# Side-chain changes in a minibinder against a Streptomyces protein

The target was a bacterial transcriptional activator domain-containing protein from Streptomyces.

Target sequence: MRGRPFSGADLTWAAARIQEMLVRITDVAHTLATWHRTAPRPDLTAARRVVTRGLDIDDSAEILYQDWMLIENQAGNRAGVSAAYETLRTVNQRLEIGMEGETEKVFDTIMSRTAS

Starting binder sequence: MDSEEKKKLIAWMKKEMKETAEFVEELKKAAKKAKPKGELNKDLAKALKIAEKKQKKFDKFFYEVIEDLKKEIKKNQ

Predicted starting complex, target first:
């Protein structure tokens, strides 16, 4: 029977299910991007495509920008790494939130070079 | 990922799409049964609108990924 009265608990449940949709998208995009990038024969085009598709849905999913930077680094595209980082910075400024420490770590690791 | 793993992911994604559609339909049915009664009815209508918008985005993403996976499987045959 599906005719039970709708209550505040049902609104909380509905909100949780809606949020799960976004989490599923991000999880799939991140998992596939990692898989394509780290496969024995990497497919960076496929990795980039799935990250782009995920960001088209949720342009605030910070882990996908980390994936994007890693993909561009592996492709040797330093301009692309910077573009991904700057795009996220702009999004975070608009949302009035700070950059996560892991994102800064990923960017610094990619862009750092030893003079040895 | 080999072709069998890709096929399993496609099946899982189709199941997720079906479950999401069932959720939205259940929310639509609940909205139909709730008589308009001030603010609670407005909250339900808002939740439904958000869910339908997110379902469109969810379905778009999953369909596109499924199509990519199908093409990858064909390349390896």

All structures and outcomes below are a model's predictions, plausible but unconfirmed by experiment.

## 1. D43K and E72D

In the starting binder, the first baseline, D43 grazed target L11, and E72 grazed target H36 and A46. The variant ranked lower and was dropped. Binder K43 and L40 both settled against target L11, and little was lost, so the contacts did not explain the decline.

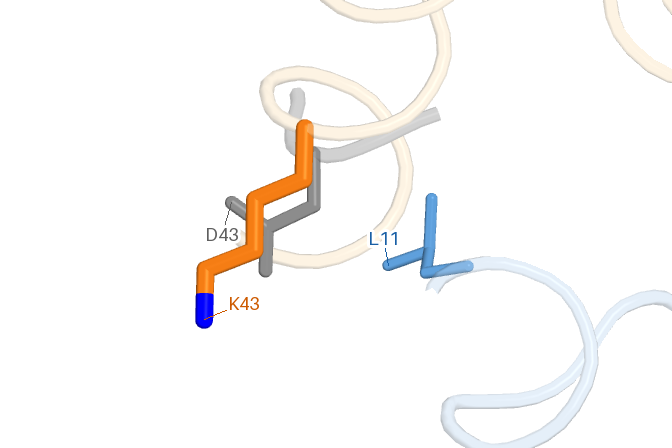
D43K beside target L11, with the old side chain in gray, the new one in orange and the target residue in blue. Throughout, dashed lines are the polar contacts of just the one model drawn; the text counts only contacts that most of the models share.

## 2. T20I and K33R

On the binder's first helix, T20 lay against target M21, and K33 against target G3. The modelled interface deteriorated sharply, and neither change was kept. I20 reached target I25 as well as M21, R33 found no steady partner, and the binder shifted, its F23 losing target W13 and A14. Extra bulk at position 20 may have displaced the helix, although K33R could also have contributed.

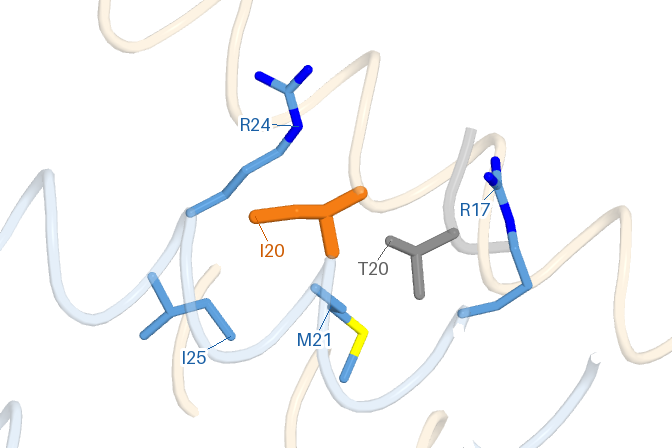
T20I with target R17, M21, R24 and I25.

## 3. E16R and L40Y

Binder E16 formed a salt bridge with target R24, while L40 only brushed target F6 and L11. The pair was predicted to be helpful and entered the baseline. Y40 rested against target F6, plausibly a favorable pairing of aromatic rings. R16 lay along target R24 despite their like charges, and binder E19 took over the salt bridge, perhaps offsetting the repulsion. Neither change could be credited alone.

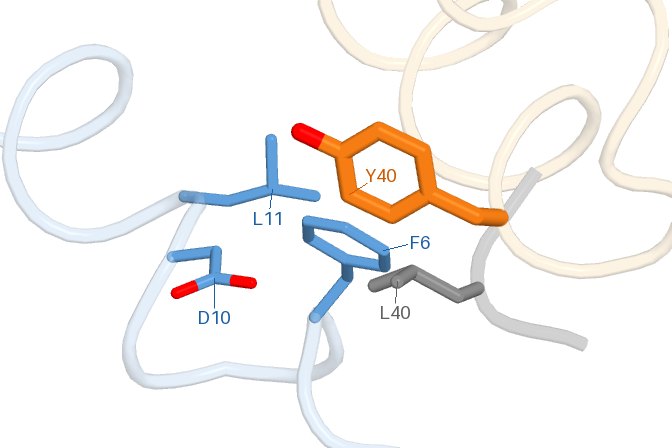
L40Y with target F6, D10 and L11.

## 4. L27Y and K35P

Binder L27 contacted target W13, whereas K35, in the binder's loop, had no lasting target contact. This variant was a far poorer predicted binder and was discarded. Y27 met target F6 and A14, and P35 remained off the interface. Binder F23 lost target A14, and binder I50 lost target I18. The tyrosine may have crowded its neighbors, or the proline may have strained the loop.

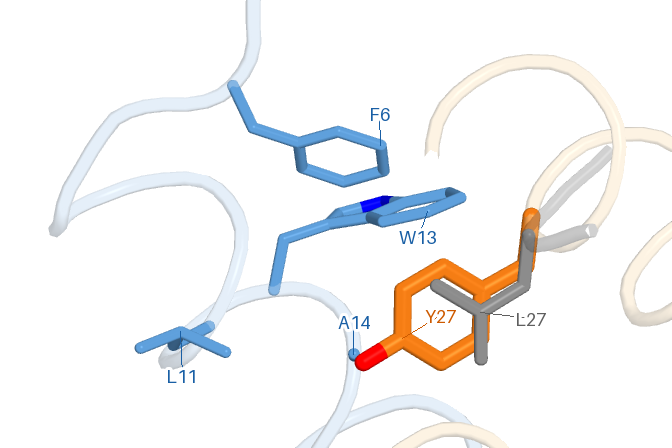
L27Y with target F6, L11, W13 and A14.

## 5. Y40F and E64D

Binder Y40 sat against target F6, and E64 formed a salt bridge with target R53. The changes were predicted to be harmful, so the baseline stood. F40 kept target F6 and added R4, while D64 still touched target R53 but no longer bridged to it. The shorter reach of aspartate was a likely cost, though the missing tyrosine hydroxyl may also have mattered.

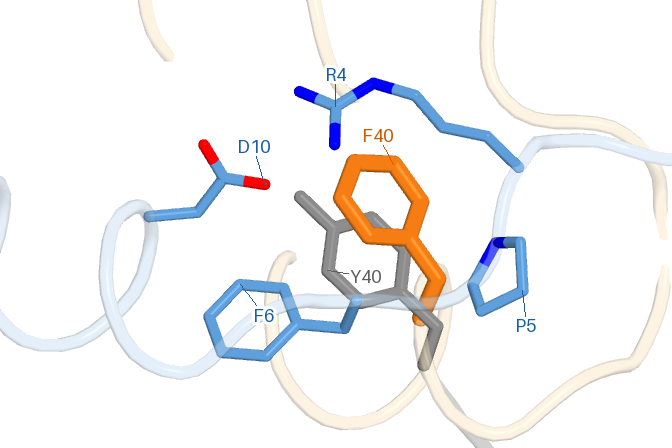
Y40F with target R4, P5, F6 and D10.

## 6. L27S and E64W

These changes replaced the binder leucine next to target W13 and the glutamate paired with target R53. The variant ranked far lower and was set aside. The model could not place it reliably on the target, leaving its contacts unknown. Removing a hydrophobic contact and a salt bridge together may have left too little to hold it in position.

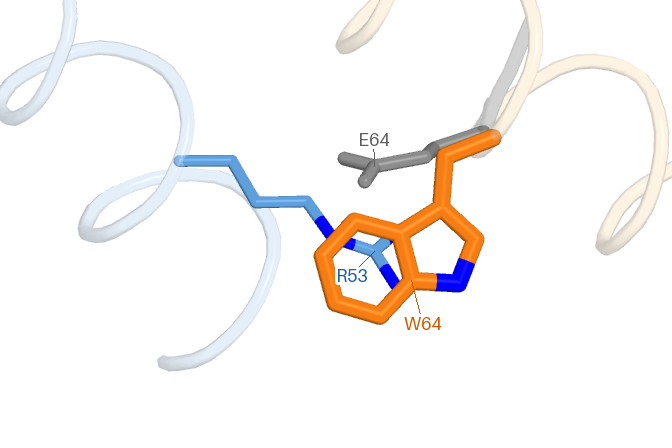
E64W near target R53, with the variant laid onto the baseline's pose.

## 7. T20S and K54I

Binder T20 touched target M21, and K54, on the second helix, only skimmed target I18, M21 and L22. The modelled interface improved, and both changes were carried forward. S20 retained target M21, while I54 nestled against M21 and L22. Isoleucine probably suited this nonpolar patch better than a charged lysine, and the smaller serine may have eased the fit, but their effects were not separated.

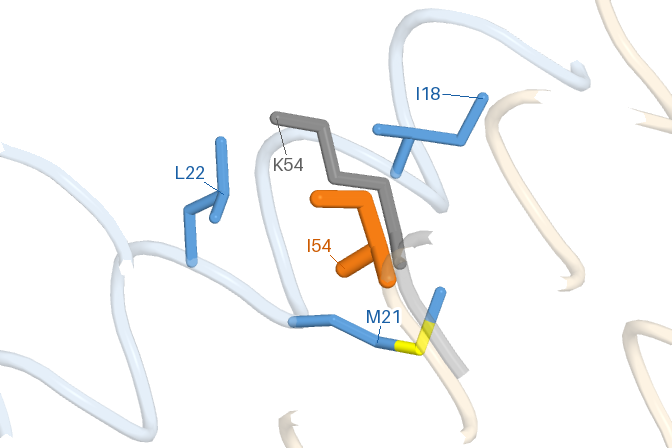
K54I with target I18, M21 and L22.

## 8. E5Q and A30M

Binder E5 made no steady contact with the target, and A30 just reached target D10. By the model, the variant was more likely to bind, and it became the baseline. M30 spread across target F6, D10 and W13, while binder L27 gave up its contact with W13. Since Q5 stayed off the interface, the likelier explanation was a flexible methionine filling space beside two aromatic rings, although the charge removed at position 5 could have played a part.

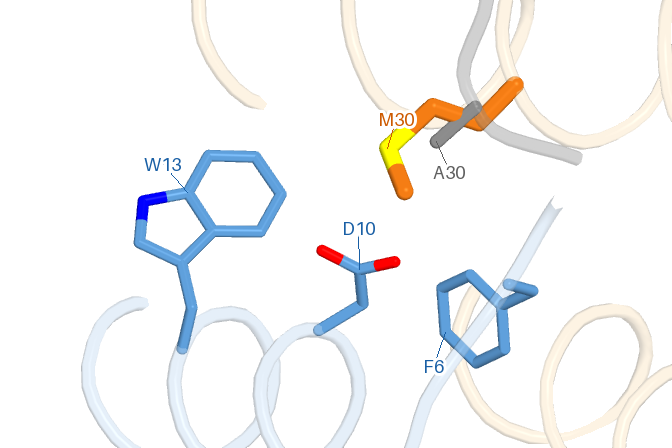
A30M with target F6, D10 and W13.

## 9. L9M and L69W

Binder L9 leaned on target W35, and L69 lightly touched target L32. The pair was predicted to be very harmful and was not retained. No dependable arrangement of the complex emerged, so contacts offered no explanation. A bulky tryptophan may have been hard to accommodate, or methionine may have filled the leucine's place poorly.

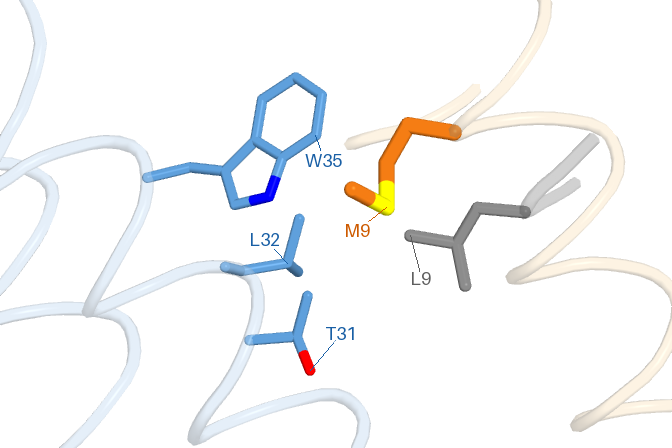
L9M with target T31, L32 and W35.

## 10. L44E

Binder L44 lay against target F6. With this single change the design ranked lower, and leucine stayed. E44 still reached F6, but the binder lost contacts from S20 to target M21, D43 to target L11 and I50 to target I18, while gaining others nearby. A carboxylate, which is costly to remove from water, was probably a poor partner for the phenyl ring.

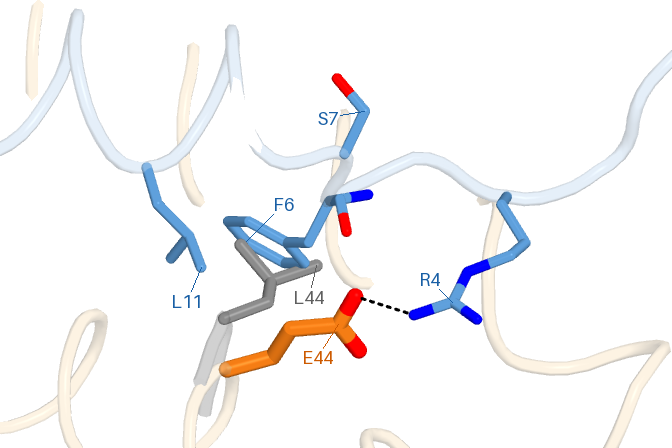
L44E with target R4, F6, S7 and L11.

## 11. A34Q and F58V

A34, in the binder's loop, had no regular target partner, whereas F58 covered target M21 and I25. The result was a much poorer predicted binder, leaving the baseline unchanged. Q34 also found no partner, and V58 held target I25 but lost M21. Valine was probably too small to span both hydrophobic residues, although an effect of the loop change could not be excluded.

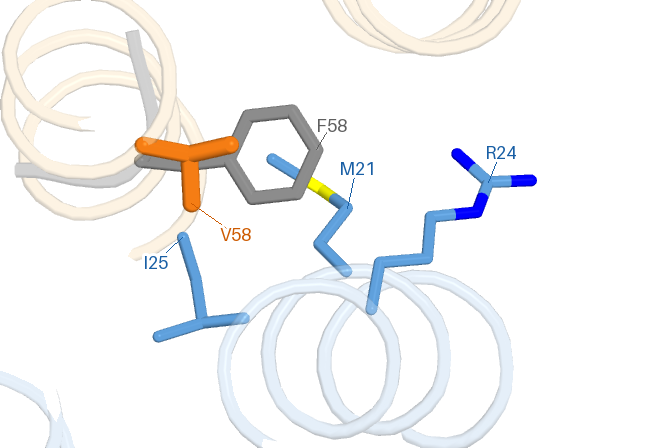
F58V with target M21, R24 and I25.

## 12. E26L

Binder E26 rested on target W13. The change was predicted to be harmless but brought no clear gain and was not adopted. L26 contacted the same tryptophan, while binder M30 lost it, suggesting that one nonpolar contact had merely been traded for another.

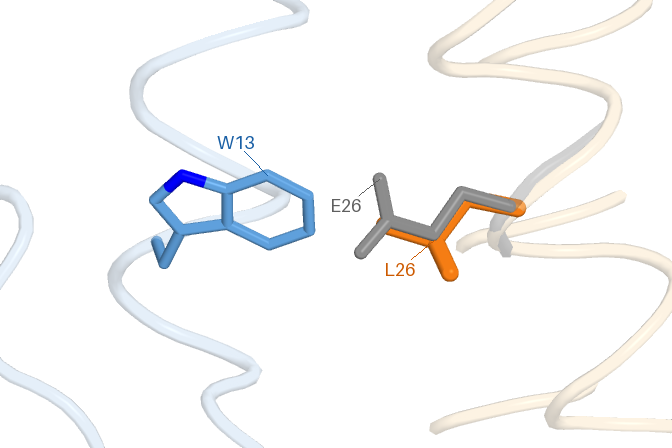
E26L with target W13.

## 13. M13E and Y40T

In the baseline, binder M13 contacted target V28, and Y40 contacted target S7. The modelled interface deteriorated greatly, and the variant was dropped. E13 left V28 for a salt bridge with target R24, which lost its contacts with binder R16 and E19. T40 made no steady contact. The new bridge seemed only to replace an existing one, while packing was lost at both changed positions.

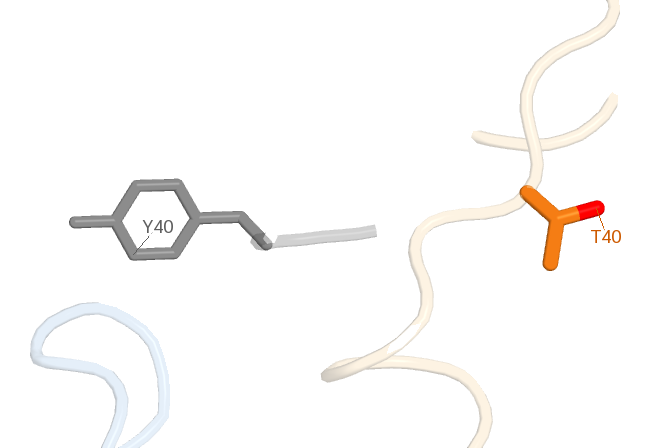
Y40T, with the old binder laid onto the new pose and no target residue near enough to draw.

## 14. L9P and A47W

Binder L9 sat against target W35, and A47 grazed target A14 and I18. By the model, this variant was far less likely to bind, and it was not kept. W47 engaged target L11, A15 and I18, but P9 lost target W35, and binder M13 and V65 both lost target V28. Proline probably disturbed the first helix, and the large indole may also have wedged the partners apart.

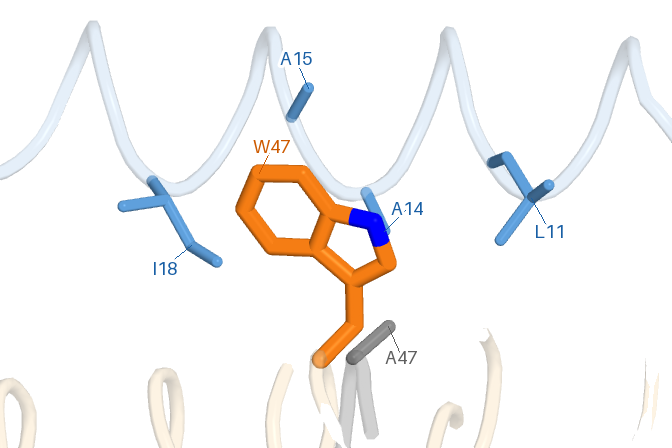
A47W with target L11, A14, A15 and I18.

## 15. R16E and S20V

Binder R16 lay beside the like-charged target R24, and S20 touched target M21. The variant ranked far below the baseline, which was retained. E16 restored its salt bridge with R24 and V20 still met M21, yet binder F62 lost target R24 and binder V65 lost target V28. As in variant 2, a larger, branched side chain at position 20 may have hindered the fit, though R16E could have shared the responsibility.

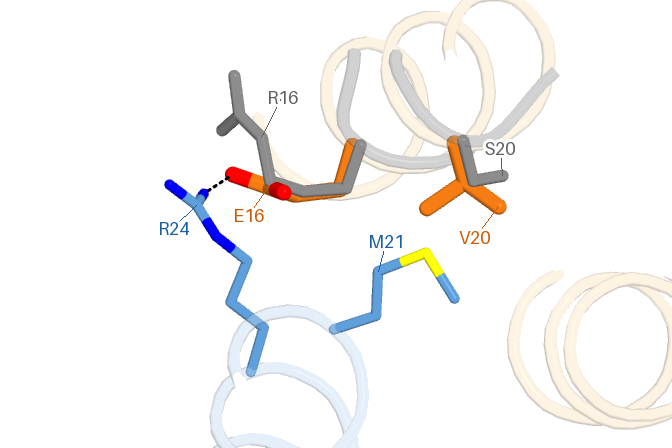
R16E and S20V with target M21 and R24.

## 16. A47T

Binder A47 made only glancing contact with target A14 and I18. Threonine gave a better predicted binder, which became the baseline. T47 lightly touched target L11, A14 and I18, and binder Y40 gained target G8. A modest increase in size may have improved the local fit, but these small differences explained the gain only in part.

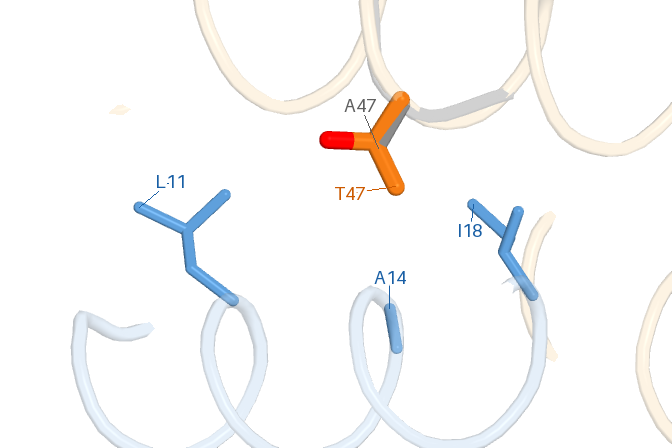
A47T with target L11, A14 and I18.

## 17. K6I

Binder K6 lay against target W35. The variant ranked about level with the baseline and was not carried forward. I6 only brushed W35, and binder Y40 lost target S7 and G8. Lysine's longer chain apparently reached the ring more easily, though that contact seemed to count for little.

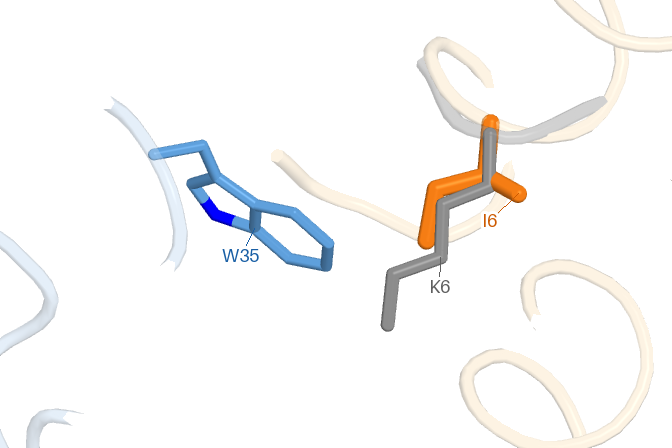
K6I with target W35.

## The final design

Variant 16 was the best design overall. It combined E5Q, E16R, T20S, A30M, L40Y, A47T and K54I, ranked far higher than the starting binder, and had a confidently predicted interface.

Final binder sequence: MDSEQKKKLIAWMKKRMKESAEFVEELKKMAKKAKPKGEYNKDLAKTLKIAEKIQKKFDKFFYEVIEDLKKEIKKNQ

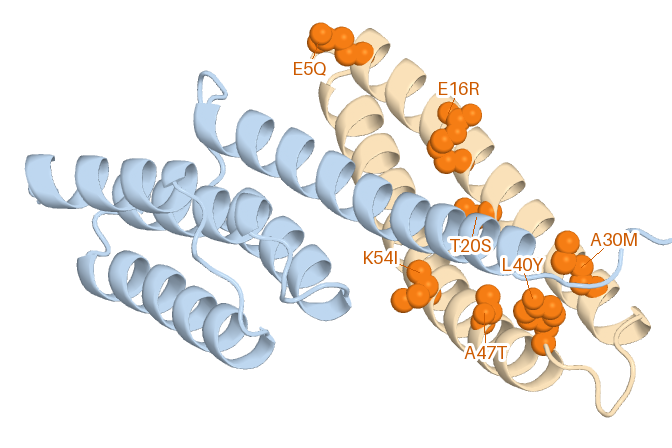
The final complex, with the target in pale blue, the binder in pale orange and side chains that differ from the start as orange spheres.

## What the predictions favored

The predictions favored broad hydrophobic coverage of the target's helical surface from W13 to L32. Binder F23 spanned target W13, A14, R17, I18 and M21, while binder F58, F61 and F62 surrounded target I25. Of these rings only F58 was varied, and the variant that shrank it ranked far lower. Binder I54 against target M21 and L22, and binder M13 and V65 against target V28, extended the nonpolar surface.

Around target F6, the favored binder had methionine at 30, tyrosine at 40 and leucine at 44, with leucine retained at 27. Modest side chains suited two other binder positions: serine at 20, facing target M21, and threonine at 47, near target A14 and I18. Acidic residues met the target's arginines, with binder E19 pairing with R24, E64 with R53, and D68 with R49 and R53.

The predictions argued against an acid at binder position 44 and, less directly, at 13. They also disfavored variants with larger branched residues at 20, proline at 9 or 35, tryptophan at 47 or 69, or a replacement for L27, Y40 or E64. Only L44E, E26L, A47T and K6I were tried alone, so preferences at other varied positions remained inferences from paired changes.